Researcher: The target is the excreted virulence factor EspC from Propionibacteriales, possibly just one domain of it: MSKRVSPEEIRASATELEKVADRLDDEFDAFLNRVYDIGPAAGEAEMVGQVVGSGLDEAEVVVIEAVESVVDGLHWFVEALRIMADTYEAAEDQNVQHVEEAWPGD

The starting design is an 83-residue minibinder: SDALVKAIKNLKDIEDIVSDQIKHMEKEKKKIKKAIKAAAKYPPLRDLAEEALDPVDNTISSLKDYKEQIKEKKKKLKKALKN

This is the structural model for those sequences.
């Protein structure tokens, strides 16, 4: 049994994470549209709408920022994985006489 | 009174949509954990992979807090309806 890091396995991870990031981006836009469609209806009576709308808008902003952080973070991680896979693949293709500098992950 | 009843119903509908989104986020968290499993075997990538999960947990917490605020508003409107 051998536990090695495979560039192909790392790239597969990156592809699956990219799919998750894109799906979250799309699903969250749909979520916001569903909530927004109901929210204005909940506030059509001016006095009641002010009670319902205040505070909830702040919570919505917090949720939006959190999801944007997830989507952005996943895309950054996808890029890091792809760079790492390329680095390992290049190191495997080179002569091992340059081991100490070829293996830092830079 | 009709406005209060409609607001309570709309808050219930929003609460259900938020609950669905929480469940979707938990499913996506499992997919993220599965997808990073190979990277987690390698120490430099393991720290990065664990950091990728923090924003997901923060989002789930934010959605749960949003749901609790909806419940609180709904409770206040129900009290106003009784008076």
């Amino acid at each position: 049994m051998s536990k090695r890091v495979s560039p192909e396995e790392i790239r597969a991870s990156a592809t699956e994470l990219e799919k998750v990031a894109d799906r979250l981006d799309d699903e969250f836009d749909a979520f916001l549209n569903r909530v927004y469609d109901i929210g204005p209806a909940a506030g059509e009576a001016e006095m009641v709408g002010q009670v319902v709308g205040s505070g909830l808008d702040e919570a919505e902003v917090v949720v939006i920022e959190a999801v944007e952080s997830v989507v952005d973070g996943l895309h950054w991680f996808v890029e890091a994985l792809r760079i790492m896979a390329d680095t390992y693949e290049a190191a495997e293709d080179q002569n091992v006489q340059h081991v100490e500098e070829a293996w830092p992950g830079d | 009174s009709d406005a209060l009843v409609k607001a309570i119903k709309n808050l219930k509908d929003i609460e259900d949509i938020v609950s669905d989104q929480i469940k979707h986020m938990e499913k996506e968290k499992k997919k993220i954990k599965k997808a990073i499993k190979a990277a987690a075997k390698y120490p430099p990538l393991r720290d990065l992979a664990e950091e990728a999960l923090d924003p997901v947990d923060n989002t789930i917490s934010s959605l749960k807090d949003y749901k609790e605020q909806i419940k609180e508003k709904k409770k206040k409107l129900k009290k106003a309806l009784k008076n």

Where do they meet?

Modeller: The binder lays two helices along a largely helical, hydrophobic surface. Its first helix covers target L17, L24, F31 and I38, and its second runs back over target F77, V70, V63 and L56. Every structure and outcome here is a computational prediction, judged at the interface, and none is a measurement.

Researcher: With the starting design as the baseline, does the Y42L variant bind more tightly?

Modeller: Yes, it is predicted to. In the loop between the binder's helices, tyrosine rests against target V5 and Y88 and hydrogen-bonds to the latter. Leucine gives up that bond but keeps both neighbours and adds target I10. Elsewhere, binder K73 loses its hydrogen bond to the backbone of target V51. A better hydrophobic fit seems to outweigh these losses, and Y42L joins the baseline.

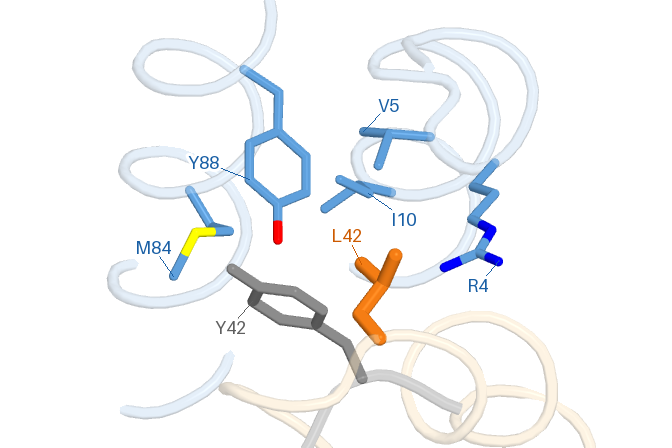
Y42L beside target V5, I10 and Y88, with the old side chain gray, the new one orange and target residues blue. Dashes in these pictures mark polar contacts in a single prediction; the text counts only contacts that most of the models share.

Researcher: What does A3V+A39S do to the interaction?

Modeller: Nothing notable; the modelled interaction holds. Both sit in the first helix. Valine reaches target M47 and V48, where alanine only grazed A45, while serine stays as marginal near target S13 and L81 as the alanine it replaces. Other changes include a new hydrogen bond from binder H24 to target E27, but the added contacts bring no clear benefit. Neither mutation is kept.

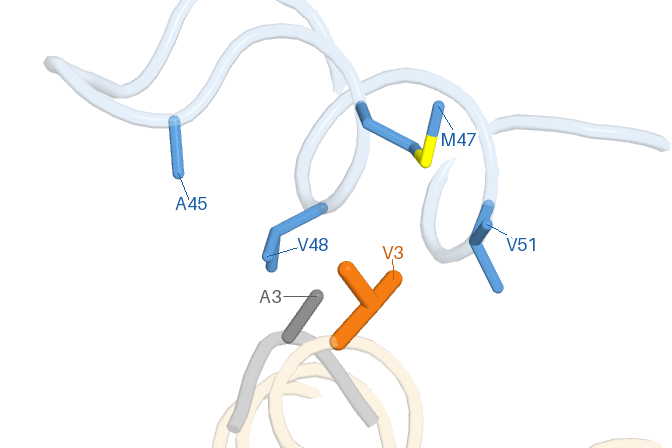
A3V with target A45, M47, V48 and V51.

Researcher: Weaker or stronger with D20S+A39Y?

Modeller: Weaker, by prediction, so the baseline stays. Serine removes the first helix's salt bridge to target R34. Tyrosine hydrogen-bonds to target S13 and meets F77 and L81, but binder A35 loses its backbone bond to that serine, and binder L42 loses target I10. The ring may crowd its neighbours, though the missing salt bridge could also be responsible.

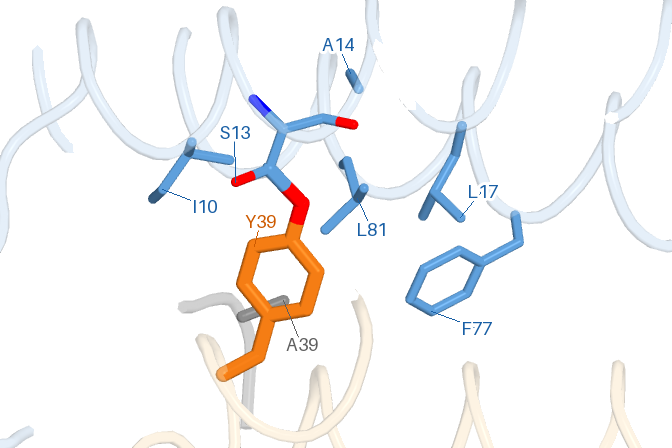
A39Y with target I10, S13, F77 and L81.

Researcher: What is the net effect of M25F+S62A?

Modeller: A net gain in predicted binding. In the first helix, phenylalanine keeps methionine's contact with target L24 and extends to V67. In the second, alanine sits against target V63 as serine did. The ring may fill space better, and a methyl may suit valine better than a hydroxyl does, but their contributions cannot be separated. Both are carried forward.

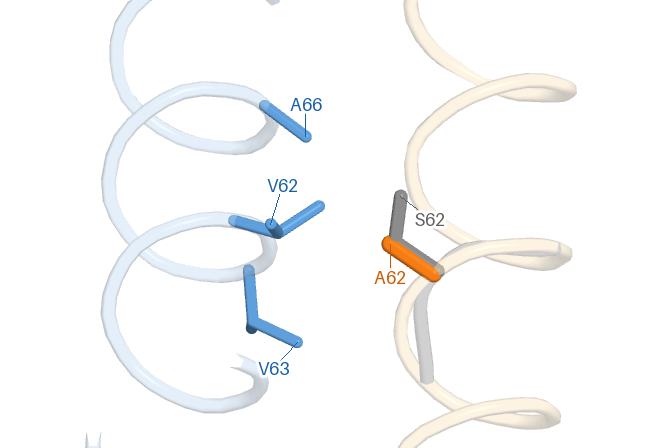
S62A with target V62, V63 and A66.

Researcher: Would P44A make binding worse or better?

Modeller: Neither, in the model. Proline, at the start of the second helix, only brushes target M84 and Y88, and alanine makes no lasting contact. There appears to be little to lose here, and the baseline keeps proline.

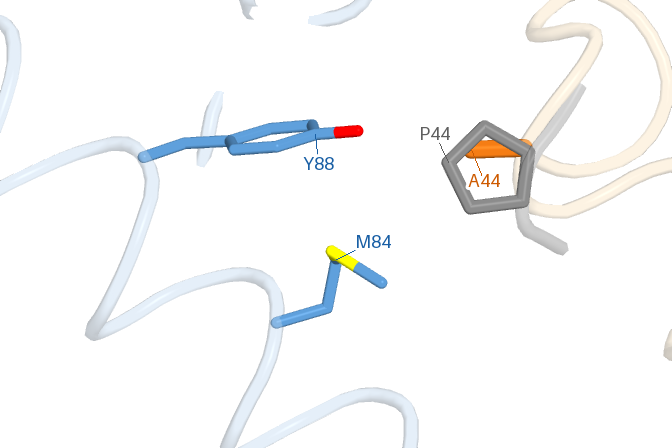
P44A with target M84 and Y88.

Researcher: Does K31E+T59W bind more tightly than the baseline?

Modeller: No, it is expected to bind about as tightly. Glutamate in the first helix turns a like-charge pairing with target R23 into a salt bridge. Tryptophan in the second adds target V70 to A66 and V67, but forfeits threonine's hydrogen bond to the A66 backbone. Nearby packing also rearranges, with binder F25 trading target V67 for F28. Gains and losses may cancel, and neither mutation stays.

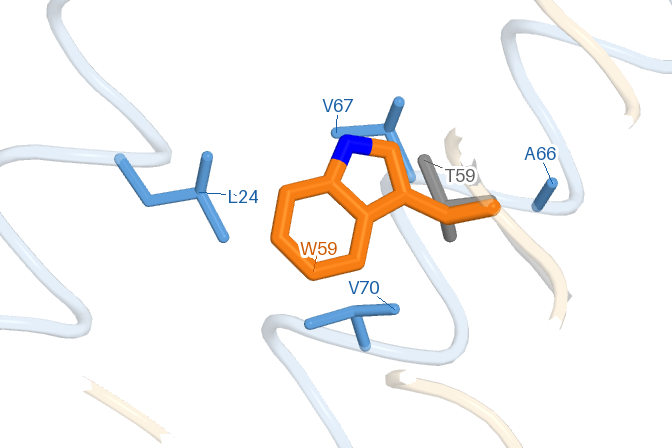
T59W with target A66, V67 and V70.

Researcher: Tell me what Y66E does to the interaction.

Modeller: It greatly loosens the predicted interaction. This second-helix tyrosine spans target L56, A59 and V63. Glutamate retains only A59, and the binder shifts on the target. The likely cause is replacing a broad ring with a charge on a hydrophobic patch, where little compensates it for shedding water. Tyrosine remains.

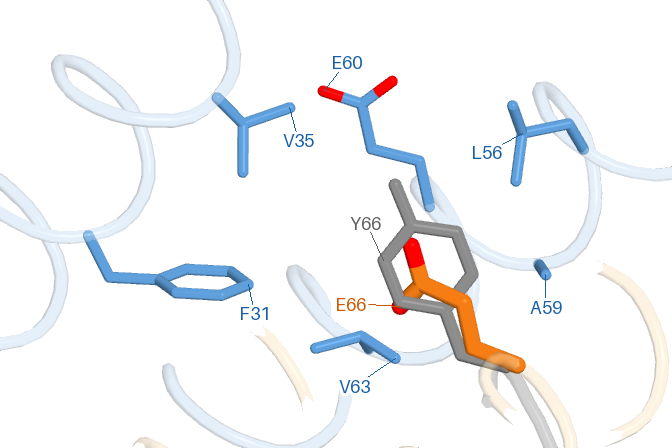
Y66E with target L56, A59, E60 and V63.

Researcher: Is the binder weaker or stronger with A39I+P55S?

Modeller: Stronger, as computed. Alanine hardly reaches target L81, whereas isoleucine nestles among I10, S13 and L81. Serine has less contact with target V70 than proline did, but removing a proline may relieve strain in the second helix. Either mutation could account for the gain, and both enter the baseline.

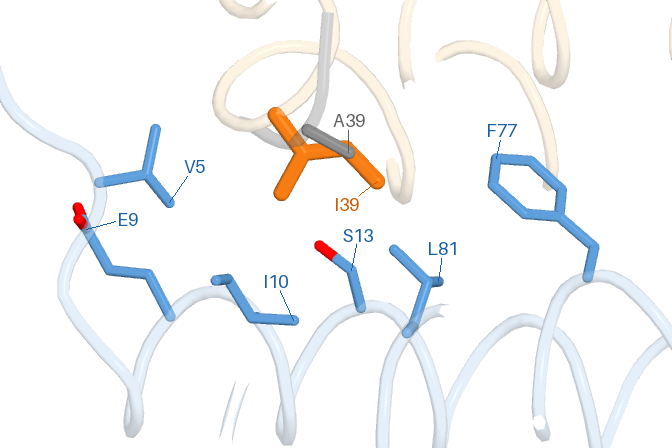
A39I with target I10, S13 and L81.

Researcher: What net effect does S55L have?

Modeller: No net effect is predicted. Leucine lies against target S69 and V70, where serine only skims V70. Extra hydrophobic contact here apparently adds little, and serine stays.

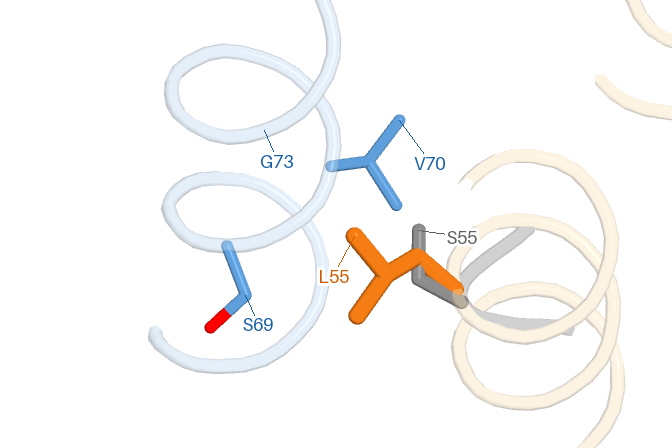
S55L with target S69, V70 and G73.

Researcher: Hypothetically, is binding worse or better with A35R+V56M?

Modeller: Worse, in the prediction. Arginine in the first helix stretches along target S13, E16 and L17, but alanine's backbone hydrogen bond to S13 disappears. Binder I36 also loses target L17, and binder I39 loses target I10. Methionine in the second helix meets target V70 just as valine did. The long arginine may disrupt a close fit, although methionine could share the blame. Both are dropped.

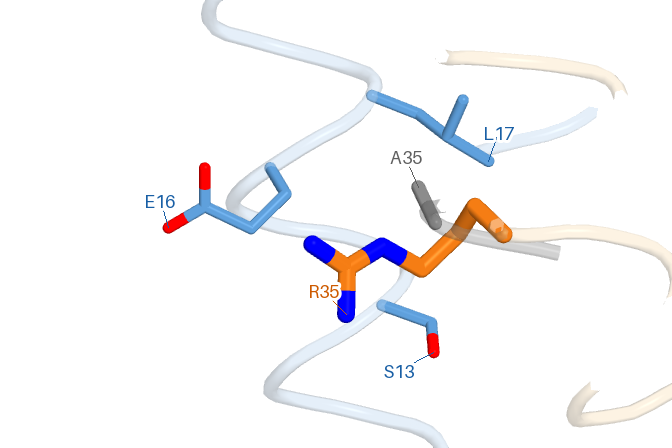
A35R with target S13, E16 and L17.

Researcher: Does Q21E+K41Q bind more tightly?

Modeller: No, about as tightly in the model. Midway along the first helix, glutamate keeps glutamine's contact with target F31 but brings a negative charge near target E27. At the helix's end, glutamine grazes target K3, where the baseline's lysine has no steady partner. Binder A7 also gains target V48. The baseline is unchanged.

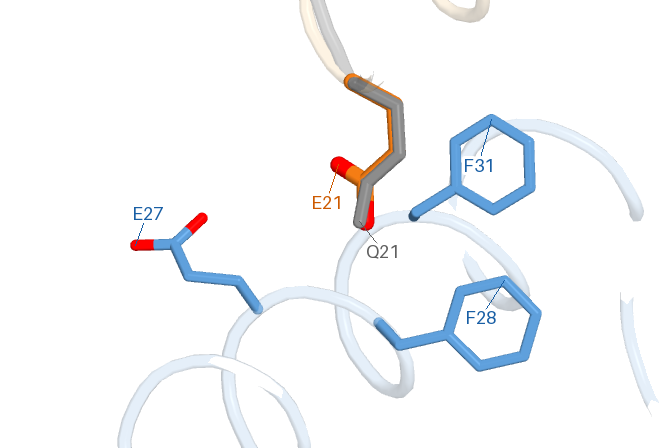
Q21E with target E27, F28 and F31.

Researcher: What does D20E+Q21E do to the interaction?

Modeller: The computed interaction holds, with no notable change. The longer acid at binder position 20 forms a salt bridge with target R34, which aspartate scarcely reaches in this baseline. Binder E21 again lies against target F31 and near E27. Attraction might offset repulsion, or both might be minor. Neither mutation is adopted.

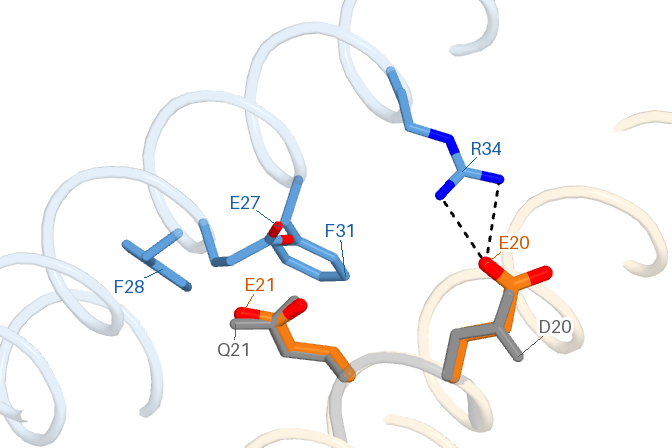
D20E+Q21E with target E27, F31 and R34.

Researcher: Weaker or stronger with Q21E alone?

Modeller: Neither, by prediction. The contact with target F31 survives, and the like charge near target E27 has no evident cost. That suggests the salt bridge from D20E has no real penalty to offset and is itself worth little, perhaps because water screens these charges. Glutamine stays.

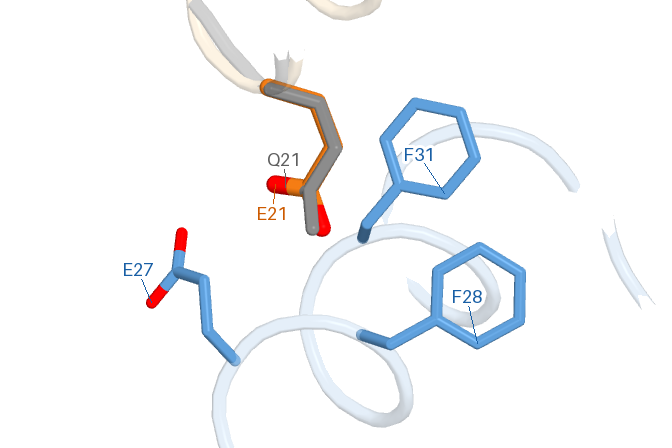
Q21E beside target E27, F28 and F31.

Researcher: What is the net effect of H24I+K74R?

Modeller: None on modelled binding. Isoleucine in the first helix leans on target E27 as histidine did, and neither lysine nor arginine at position 74 in the second engages the target steadily. Elsewhere, contacts with target F28 and V20 appear, while binder V56 loses target V70. This looks like an even exchange, and the baseline stands.

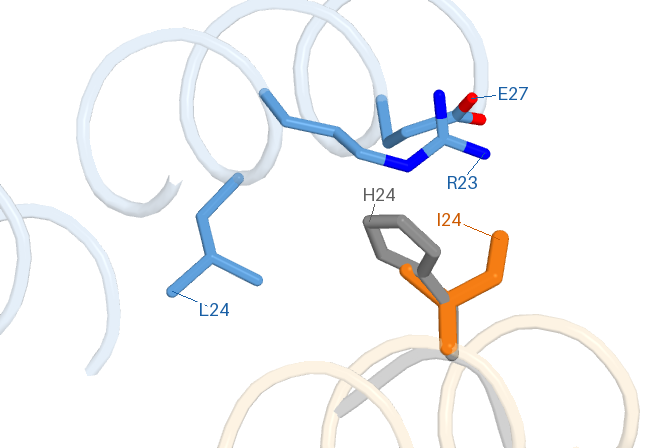
H24I with target R23, L24 and E27.

Researcher: Would A38V+Q69A make binding worse or better?

Modeller: Neither is expected. Valine, late in the first helix, settles against target V5 and E9, where alanine only brushed V5. In the second helix, glutamine's faint contacts with target G55, L56 and A59 shrink to L56 alone, while binder K73 picks up target V51. The added packing yields no clear gain, so neither mutation is kept.

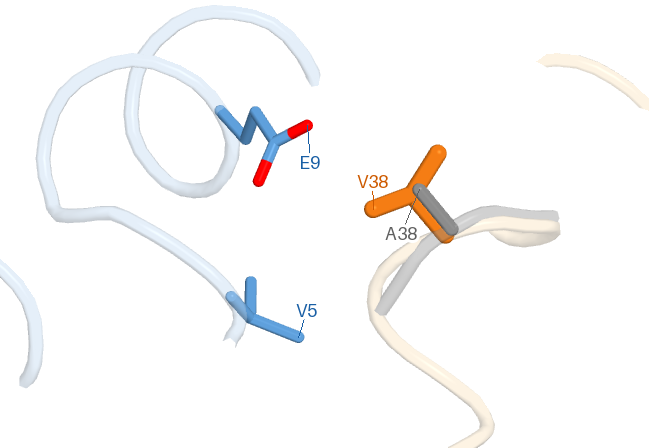
A38V with target V5 and E9.

Researcher: Does Y66F+A80G bind more tightly than the baseline?

Modeller: No, the prediction is about as tight. Phenylalanine covers target L56, A59, E60 and V63 just as tyrosine does. Position 80, near the second helix's end, has no steady contact either way, and binder V56 loses target V70. Taken with Y66E, this suggests the ring matters and its hydroxyl is dispensable. The baseline stays as it is.

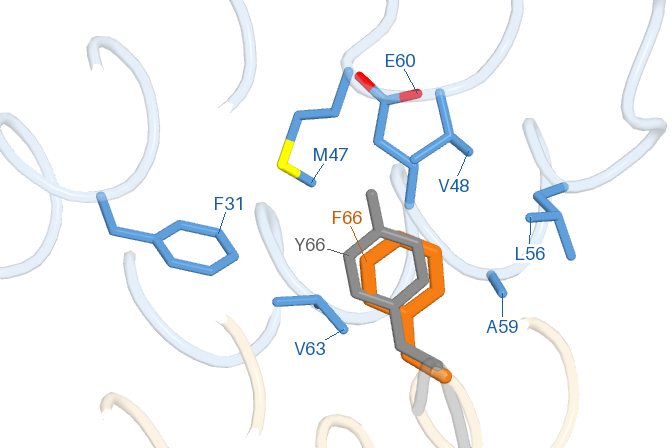
Y66F with target L56, A59, E60 and V63.

Researcher: Which design is best overall?

Modeller: The one carrying M25F+A39I+Y42L+P55S+S62A, which has a confidently modelled interface and is predicted to bind far better than the start: SDALVKAIKNLKDIEDIVSDQIKHFEKEKKKIKKAIKAIAKLPPLRDLAEEALDSVDNTISALKDYKEQIKEKKKKLKKALKN

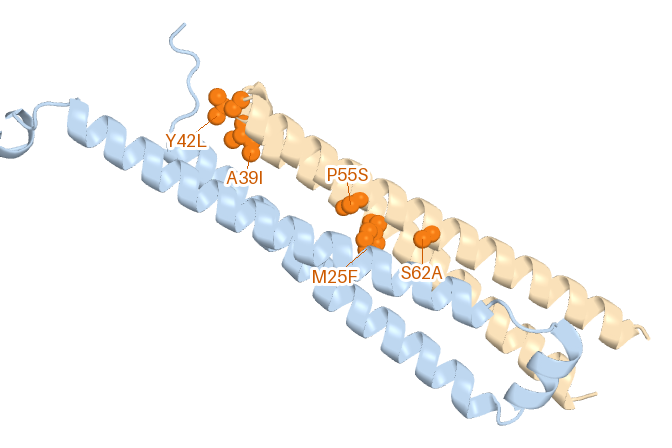
The final complex, with the target pale blue, the binder pale orange and side chains that differ from the start as orange spheres.

Researcher: So what does this target want from a binder?

Modeller: The predictions favor well-fitted hydrophobic side chains along both helices. The clearest cases are an aromatic ring at binder position 66, over target L56, A59 and V63, and leucine at binder position 42, beside target V5. They also favor binder F25 between target L24 and V67, together with binder A62, and binder I39 against target I10 and L81, together with serine or leucine in place of binder P55. Each of those gains belongs to a pair.

They argue against glutamate at binder position 66 and, less certainly, against arginine at 35 or tyrosine at 39, where the first helix runs close to target S13. Variants that add salt bridges to target R23 or R34 show no predicted gain, so fitting the hydrophobic surface without crowding it appears to matter more than matching the charges beside it.